The target was a YCII-related domain-containing protein from Spirosoma.

Target sequence: MQYIIHAYDHTDPDALDRRMAARPAHFTYVSQLKEKGQFLLGGALLDPAGKMIGSMLMLNMETEDQLNEYLKNDPYIVQGVWDTIDVKPFRQANV

Starting antibody Fv, numbered sequentially along each chain: VH: QVQLVESGGGLVQPGGSLRLSCAASGLDFGKYPMNWVRQAPGKGLEWVSVIYGSGSAHYADSVKGRFTISRHNSKNTLYLEMNSLRPEDTAVYYCARKEVTVYTQTWVWGQGTTVTVSS VL: DIQLTQSPSSLSASVGDRVTITCQASQDIGKKLNWYQQKPGKAPKLLIYDASNLYTGVPSRFSASGSGTDFTFTISSLQPEDIATYYCQHLFRSPSPLPTFGGGTKVEIK

Co-folded model of the target and the binder:
């Protein structure tokens, strides 16, 4: 099952610093998921001025348990980068 | 399942100090942000502080400079050092953790520990 | 900062009455709003998540609806055990790393 994640960062004055500090670990973790075929696409959400305000990820998980394990371990969740996290089951269109 | 148990509350005089503890059971304590939330008698819930897995911390303005949040990851324990206590700090103090699952984000709460600051 | 305004701050009603509580967000938060019940001396207990979903084991007399900025919580037939303070809480994008709660609504029996 594919899942799409829309996550938005905290907006306190230290929020960007937390994101940048967690980013190397986040990229390492997501690269491991990519090797397993569990990460399909992702990137930063931007405001109109081009500032990072969140993330979008498209994941491919065989079970909800795998997705819950992801939600327990992503450095952006664990280190408090993301304030709100929206997870939806997702079906990519064939076009 | 995560369970949270607070301790260390009690009666203290204004200007005094107290240390609260929160013992966490379940998986992954050292990775997750941990929070203190308080509720004064007859009042609503008030956020006090958060500490992240990195050790970075944030505080409500009402407690900045007086309270220090910390964690001991190998003991699965969260702390709140409270100094220069005031009568308005009288409250039940809860530790809390955001829980994220596939379809929801909720909070797991402890049962609370009572702090009374009075002369 | 997203602010939540609950109305009323308190109410008294008779057993069997329909009780309605509102929560207004200072900006659009979609459906990312939870409702909690807190009895005196107890920790808050989750009743409703994501604006309208009943949490496991919660009686069906509790319901909620809304999206965007305006949210409603209803007890269809008030029972004596429903004496509590009820809070809304938002989960959508906060300026603080901690949750924001409404001011609470105290519900009492006449």
């Amino acid at each position: 099952m594919q899942y799409i994640i829309h996550a938005y960062d905290h907006t306190d004055p230290d929020a960007l610093d937390r994101r940048m500090a967690a980013r190397p670990a986040h990229f390492t973790y997501v690269s491991q998921l990519k090797e397993k075929g569990q990460f399909l696409l992702g990137g930063a959400l931007l405001d109109p001025a081009g500032k990072m305000i969140g993330s979008m990820l498209m994941l491919n998980m065989e079970t909800e348990d795998q997705l819950n394990e992801y939600l327990k371990n992503d450095p952006y969740i664990v280190q408090g980068v993301w304030d709100t996290i929206d997870v939806k089951p997702f079906r990519q269109a064939n076009v | 399942q995560v369970q949270l148990v607070e301790s260390g509350g009690g009666l203290v005089q204004p200007g005094g100090s107290l240390r609260l503890s929160c013992a966490a059971s379940g998986l992954d304590f050292g990775k997750y942000p941990m929070n203190w939330v308080r509720q004064a008698p007859g009042k609503g819930l008030e956020w006090v502080s958060v500490i992240y897995g990195s050790g970075s911390a944030h505080y409500a303005d009402s407690v900045k400079g007086r309270f220090t949040i910390s964690r001991h990851n190998s003991k699965n324990t969260l702390y709140l050092e409270m100094n220069s206590l005031r009568p308005e700090d009288t409250a039940v103090y809860y530790c809390a953790r955001k829980e994220v699952t596939v379809y929801t984000q909720t909070w797991v709460w402890g049962q609370g520990t009572t702090v009374t600051v009075s002369s | 900062d997203i602010q939540l305004t609950q109305s009323p701050s308190s109410l008294s009603a008779s057993v069997g009455d329909r009780v309605t509580i509102t929560c207004q967000a200072s900006q659009d938060i979609g459906k990312k709003l939870n409702w909690y019940q807190q009895k005196p001396g107890k920790a808050p207990k989750l009743l409703i998540y994501d604006a309208s979903n009943l949490y496991t084991g919660v009686p069906s007399r509790f319901s909620a609806s809304g999206s965007g900025t305006d949210f409603t919580f209803t007890i269809s037939s008030l029972q004596p055990e429903d004496i509590a303070t009820y809070y809304c809480q938002h989960l959508f994008r906060s300026p603080s790393p901690l949750p924001t709660f409404g001011g609470g609504t105290k519900v009492e029996i006449k």

All structures and binding effects described here were inferred by computation, not observed experimentally.

The first design made VH Y32I, replacing a tyrosine that lay against target Lys72 and hydrogen-bonded to its backbone. Predicted affinity was essentially unchanged, and the starting Fv remained the baseline. Isoleucine made no steady target contact, so the Lys72 interaction appeared dispensable.

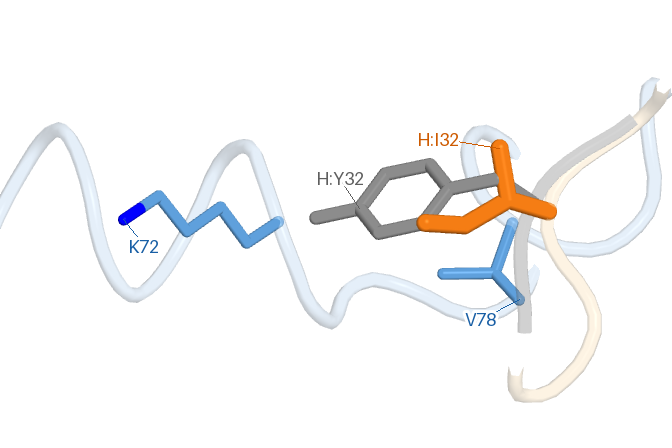
VH Y32I beside target Lys72 and Val78, with the old side chain gray, the new one orange and target residues blue. Only one of the repeated predictions is pictured each time, with dashes for its possible hydrogen bonds; only those that persist from model to model count as bonds in the text.

VH V100A shortened a CDR-H3 valine nestled against target Leu71 and Ile85. This was predicted to diminish binding. The complex could not be modelled reliably, but alanine was probably too small to cover that hydrophobic patch.

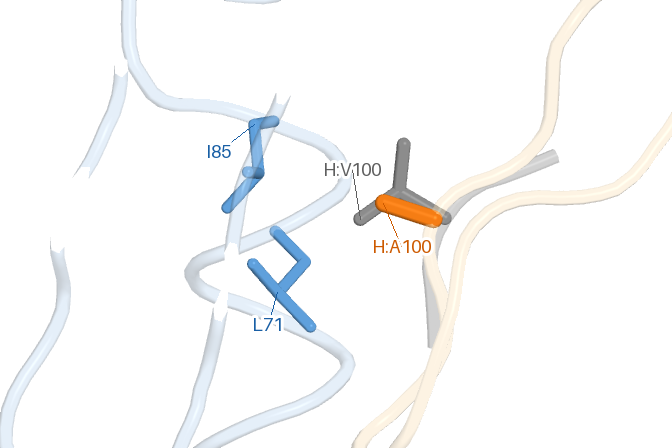
VH V100A with target Leu71 and Ile85.

VL S96P changed a CDR-L3 serine that had no lasting contact with the target. Predicted affinity decreased, and no dependable binding geometry emerged. Contacts offered no explanation, though another proline may have constrained the loop unfavorably.

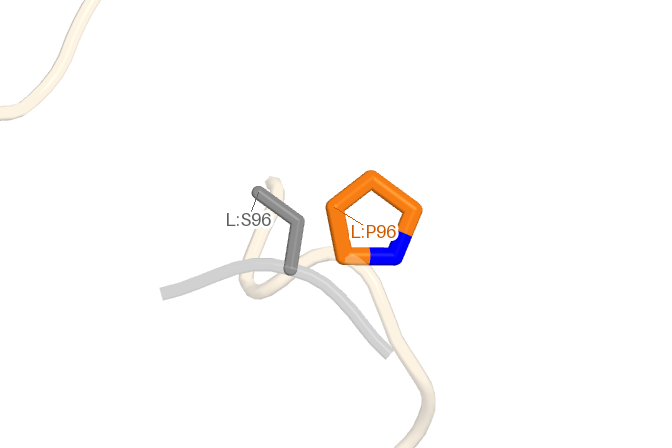
VL S96P, with no target residue near enough to draw.

In CDR-H2, VH Y52Q removed a ring resting on target Arg18, Gln79 and Gly80. The substitution was expected to hurt binding. The antibody's placement became uncertain, perhaps because a flexible amide could not replace the broad aromatic face.

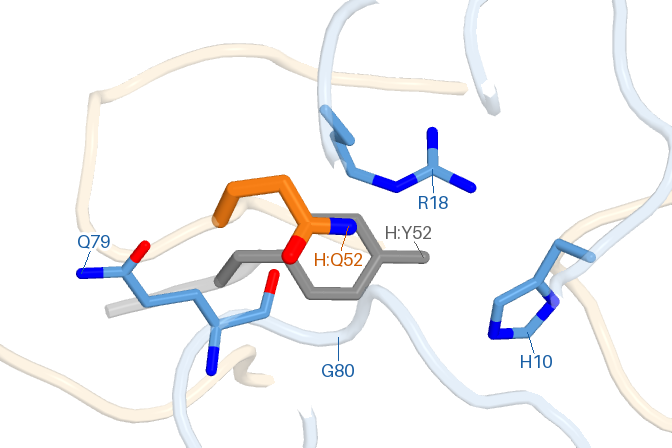
VH Y52Q with target His10, Arg18, Gln79 and Gly80.

Nearby, VH S54T added a methyl group to a serine with no consistent target contact. Predicted affinity increased, and this design became the baseline. Thr54 leaned on target Arg18, while VH Pro33 gained target Gln79 and Gly80 and VH Val100 reached target Ile77. Although VH Tyr52 lost target Gly80, the antibody seemed to sit more snugly overall.

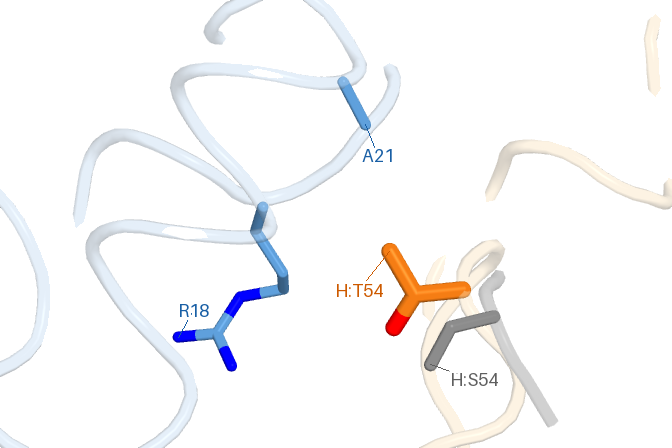
VH S54T with target Arg18 and Ala21, the old binder superposed on the new pose.

VH Y52F took the hydroxyl off the tyrosine, which now rested on target Arg18. This was predicted to boost binding and was carried forward. Phe52 touched target His10, Arg18 and Gly80, and VH His58 gained a hydrogen bond to target Asp14. Taken with the glutamine result, this suggested that the site favored a ring without a polar tip.

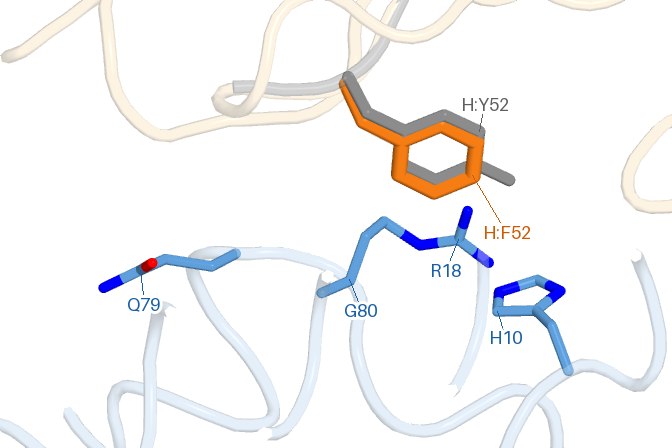
VH Y52F with target His10, Arg18, Gln79 and Gly80.

VH Y32K revisited the CDR-H1 tyrosine, by then lying against target Val78. Predicted affinity fell sharply. Lysine only grazed Val78, although VH Gln105 gained a hydrogen bond to the target Ile85 backbone. Since isoleucine had been tolerated on the earlier baseline, a positive charge near target Lys72 was a likelier culprit than loss of the ring.

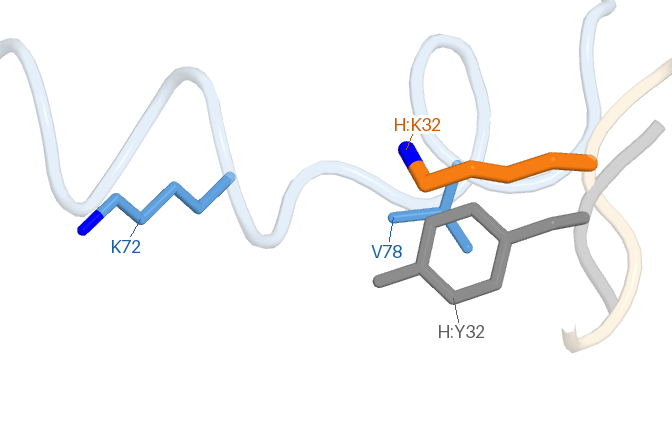
VH Y32K with target Lys72 and Val78.

The next design combined VH Y103R with VL L91R+F92W. Tyr103 had hydrogen-bonded to target Glu64, while Leu91 and Phe92 merely brushed target Thr84. The set was expected to help binding and became the baseline. Arg103 formed a salt bridge with Glu64, Arg91 paired with target Asp83 and hydrogen-bonded to Thr84, and Trp92 made a backbone hydrogen bond to target Thr11. VL Tyr49 engaged target Asp86 as VL Lys32 lost its salt bridge there. The arginines plausibly suited this acidic surface, but no single substitution could be credited.

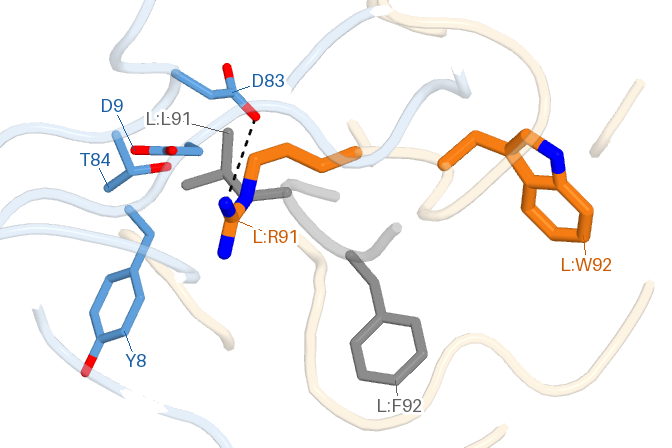
VL L91R+F92W with target Tyr8, Asp9, Asp83 and Thr84, the old binder superposed on the new pose.

VH Y32V+K98R+V102K altered the tyrosine on target Val78, a lysine hydrogen-bonded to the target Asp83 backbone, and a valine against target Glu64, Leu67 and Asn68. Predicted affinity decreased. The pose shifted: Val32 scarcely reached Val78, Arg98 bonded to the backbone of target Trp82 and Asp83, and Lys102 kept only the backbone hydrogen bond to Asn68. VL Tyr49 also left target Asp86. Lost nonpolar packing may have contributed, though the substitutions were not separated.

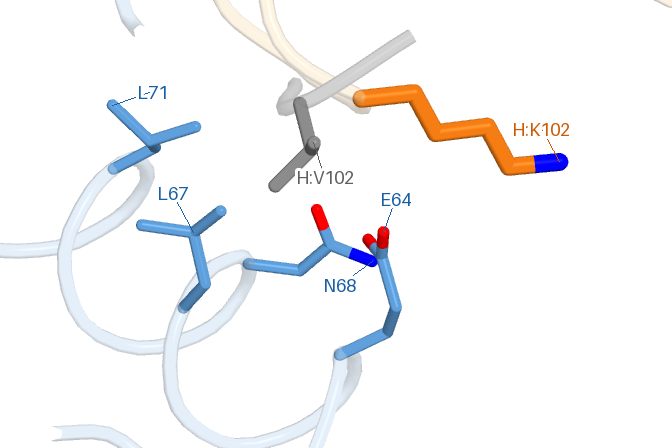
VH V102K with target Glu64, Leu67, Asn68 and Leu71.

VH H58Y enlarged a histidine that lay on target Asp12 and hydrogen-bonded to both it and Asp14. The design was predicted to diminish binding greatly. Tyrosine still bonded to both aspartates, but the antibody moved, pulling VL Tyr49 from target Asp86 and VL Thr56 from target Val87. The longer side chain apparently fitted only at the expense of distant contacts.

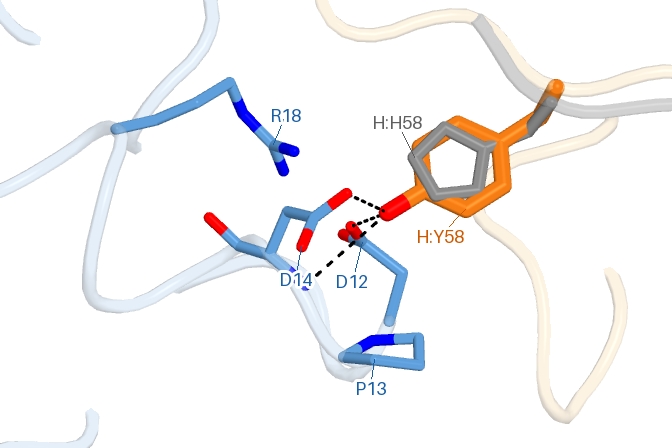
VH H58Y with target Asp12, Pro13, Asp14 and Arg18.

VL P95V replaced a CDR-L3 proline sitting against target Pro13. This was expected to hurt binding. Valine only skimmed target Thr11, and VH His58 lost its hydrogen bond to target Asp14, so the proline contact seemed to have been given up for little return.

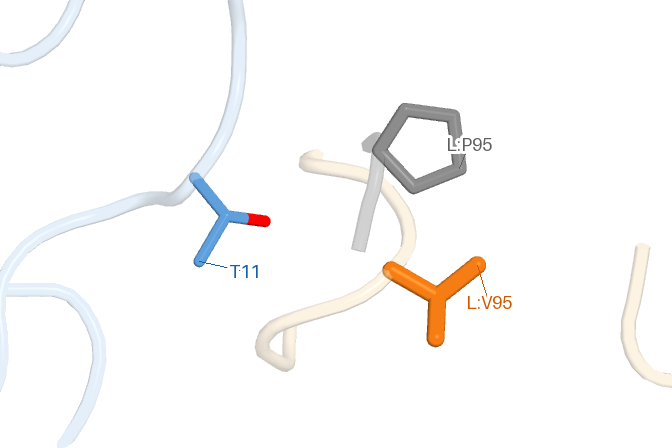
VL P95V with target Thr11, the old binder superposed on the new pose.

VL P95R exchanged the same proline, still against target Pro13, for arginine. Predicted affinity increased, giving a new baseline. Arg95 made only glancing contact with target Asp12 and Pro13, which did not explain the gain. Longer-range attraction to this acidic loop, unavailable to valine, was one possibility.

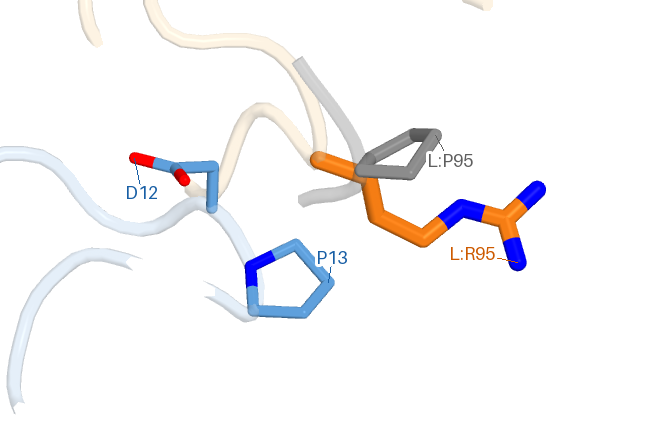
VL P95R with target Asp12 and Pro13.

VH K31N+V102Y was then paired with VL K32Y. Lys31 had grazed target Val78 and Gln79, Val102 lay against target Glu64, Leu67 and Asn68, and Lys32 had no steady partner. Together they were predicted to diminish binding. Asn31 touched Gln79, Tyr102 extended to target Tyr3 and Val87, and VL Tyr32 covered target Thr84 and Asp86. However, VL Tyr49 and Thr56 lost their hydrogen bonds, and VL Lys31, while pairing with Asp86, approached the like charge of target Lys88. The added bulk may have displaced more useful contacts.

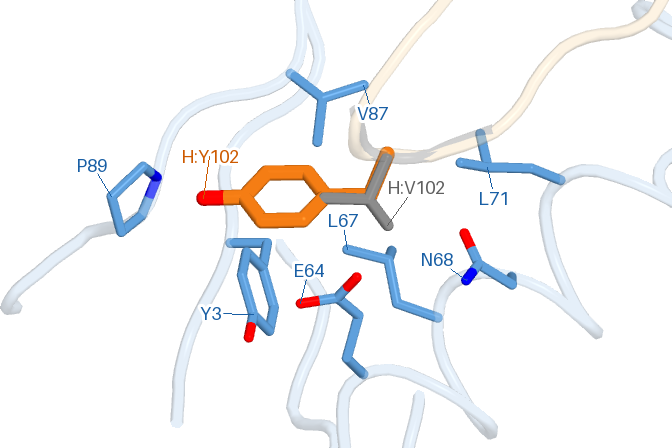
VH V102Y with target Tyr3, Glu64, Leu67, Asn68, Leu71, Val87 and Pro89.

VL K32Y was also tried alone, again replacing the unengaged lysine. Predicted affinity decreased. Tyrosine settled on target Thr84, but VH Val100, Val102 and Arg103 lost contacts with target Leu71, Asn68 and Glu64, respectively. Despite a new salt bridge from VH Lys98 to target Asp83, loosening CDR-H3 and removing a positive charge near target Asp86 probably cost more.

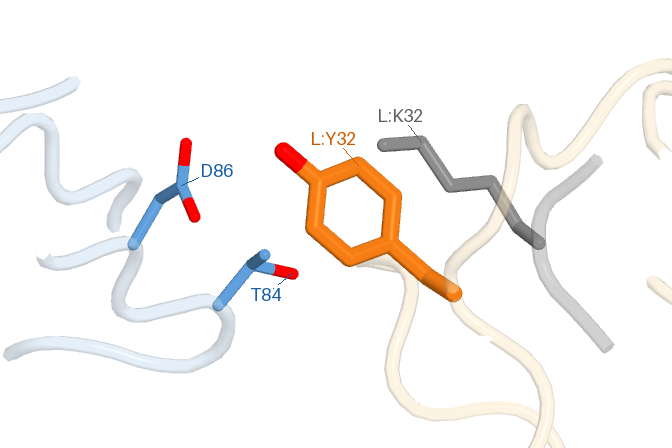
VL K32Y with target Thr84 and Asp86, the old binder superposed on the new pose.

VH P33H replaced the proline lying against target Gln79 and Gly80. The substitution was expected to hurt binding. His33 kept those contacts and added hydrogen bonds to the backbone of target Val78 and Gly80, while VH Val102 lost its packing against target Asn68. The new bonds may not have repaid the loss of proline's rigidity.

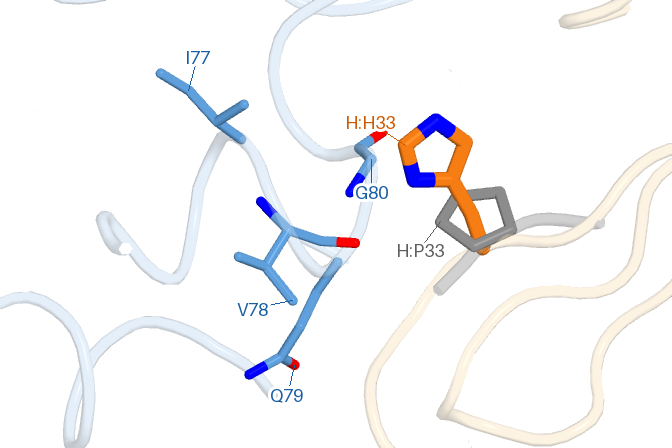
VH P33H with target Ile77, Val78, Gln79 and Gly80.

The best design overall carried VH Y52F+S54T+Y103R and VL L91R+F92W+P95R, with a confidently modelled interface and predicted affinity far above that of the starting Fv.

Final design: VH: QVQLVESGGGLVQPGGSLRLSCAASGLDFGKYPMNWVRQAPGKGLEWVSVIFGTGSAHYADSVKGRFTISRHNSKNTLYLEMNSLRPEDTAVYYCARKEVTVRTQTWVWGQGTTVTVSS VL: DIQLTQSPSSLSASVGDRVTITCQASQDIGKKLNWYQQKPGKAPKLLIYDASNLYTGVPSRFSASGSGTDFTFTISSLQPEDIATYYCQHRWRSRSPLPTFGGGTKVEIK

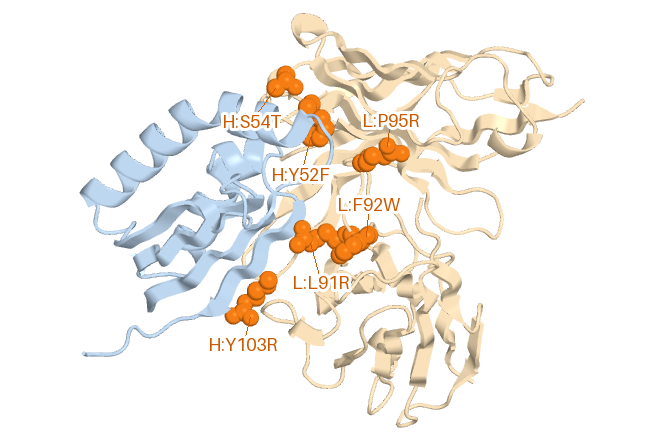
The final complex, with the target pale blue, the binder pale orange and side chains that differ from the start as orange spheres.

The predictions favored compact hydrophobic residues at the core: VH Val100 on target Leu71, Ile77 and Ile85, and VH Val102 against target Leu67 and Asn68. They preferred a nonpolar ring at VH 52 against target Arg18, threonine at VH 54, proline at VH 33 over target Gln79 and Gly80, and histidine at VH 58 beside target Asp12 and Asp14. Arginine suited the acidic surroundings, at VL 95 and, within a combined change, at VH 103 and VL 91, though of these only Arg103 held a salt bridge in the final model, with target Glu64. Hydrogen bonds from VH Lys98 and Gln105 and VL Tyr49 and Thr56 secured the target strand spanning Asp83 to Lys88.

The models argued against shrinking VH Val100, lysine at VH 32, glutamine at VH 52, valine at VL 95 and proline at VL 96. They also disfavored larger rings at VH 33, VH 58 and VL 32, whose local contacts came with losses elsewhere in the interface.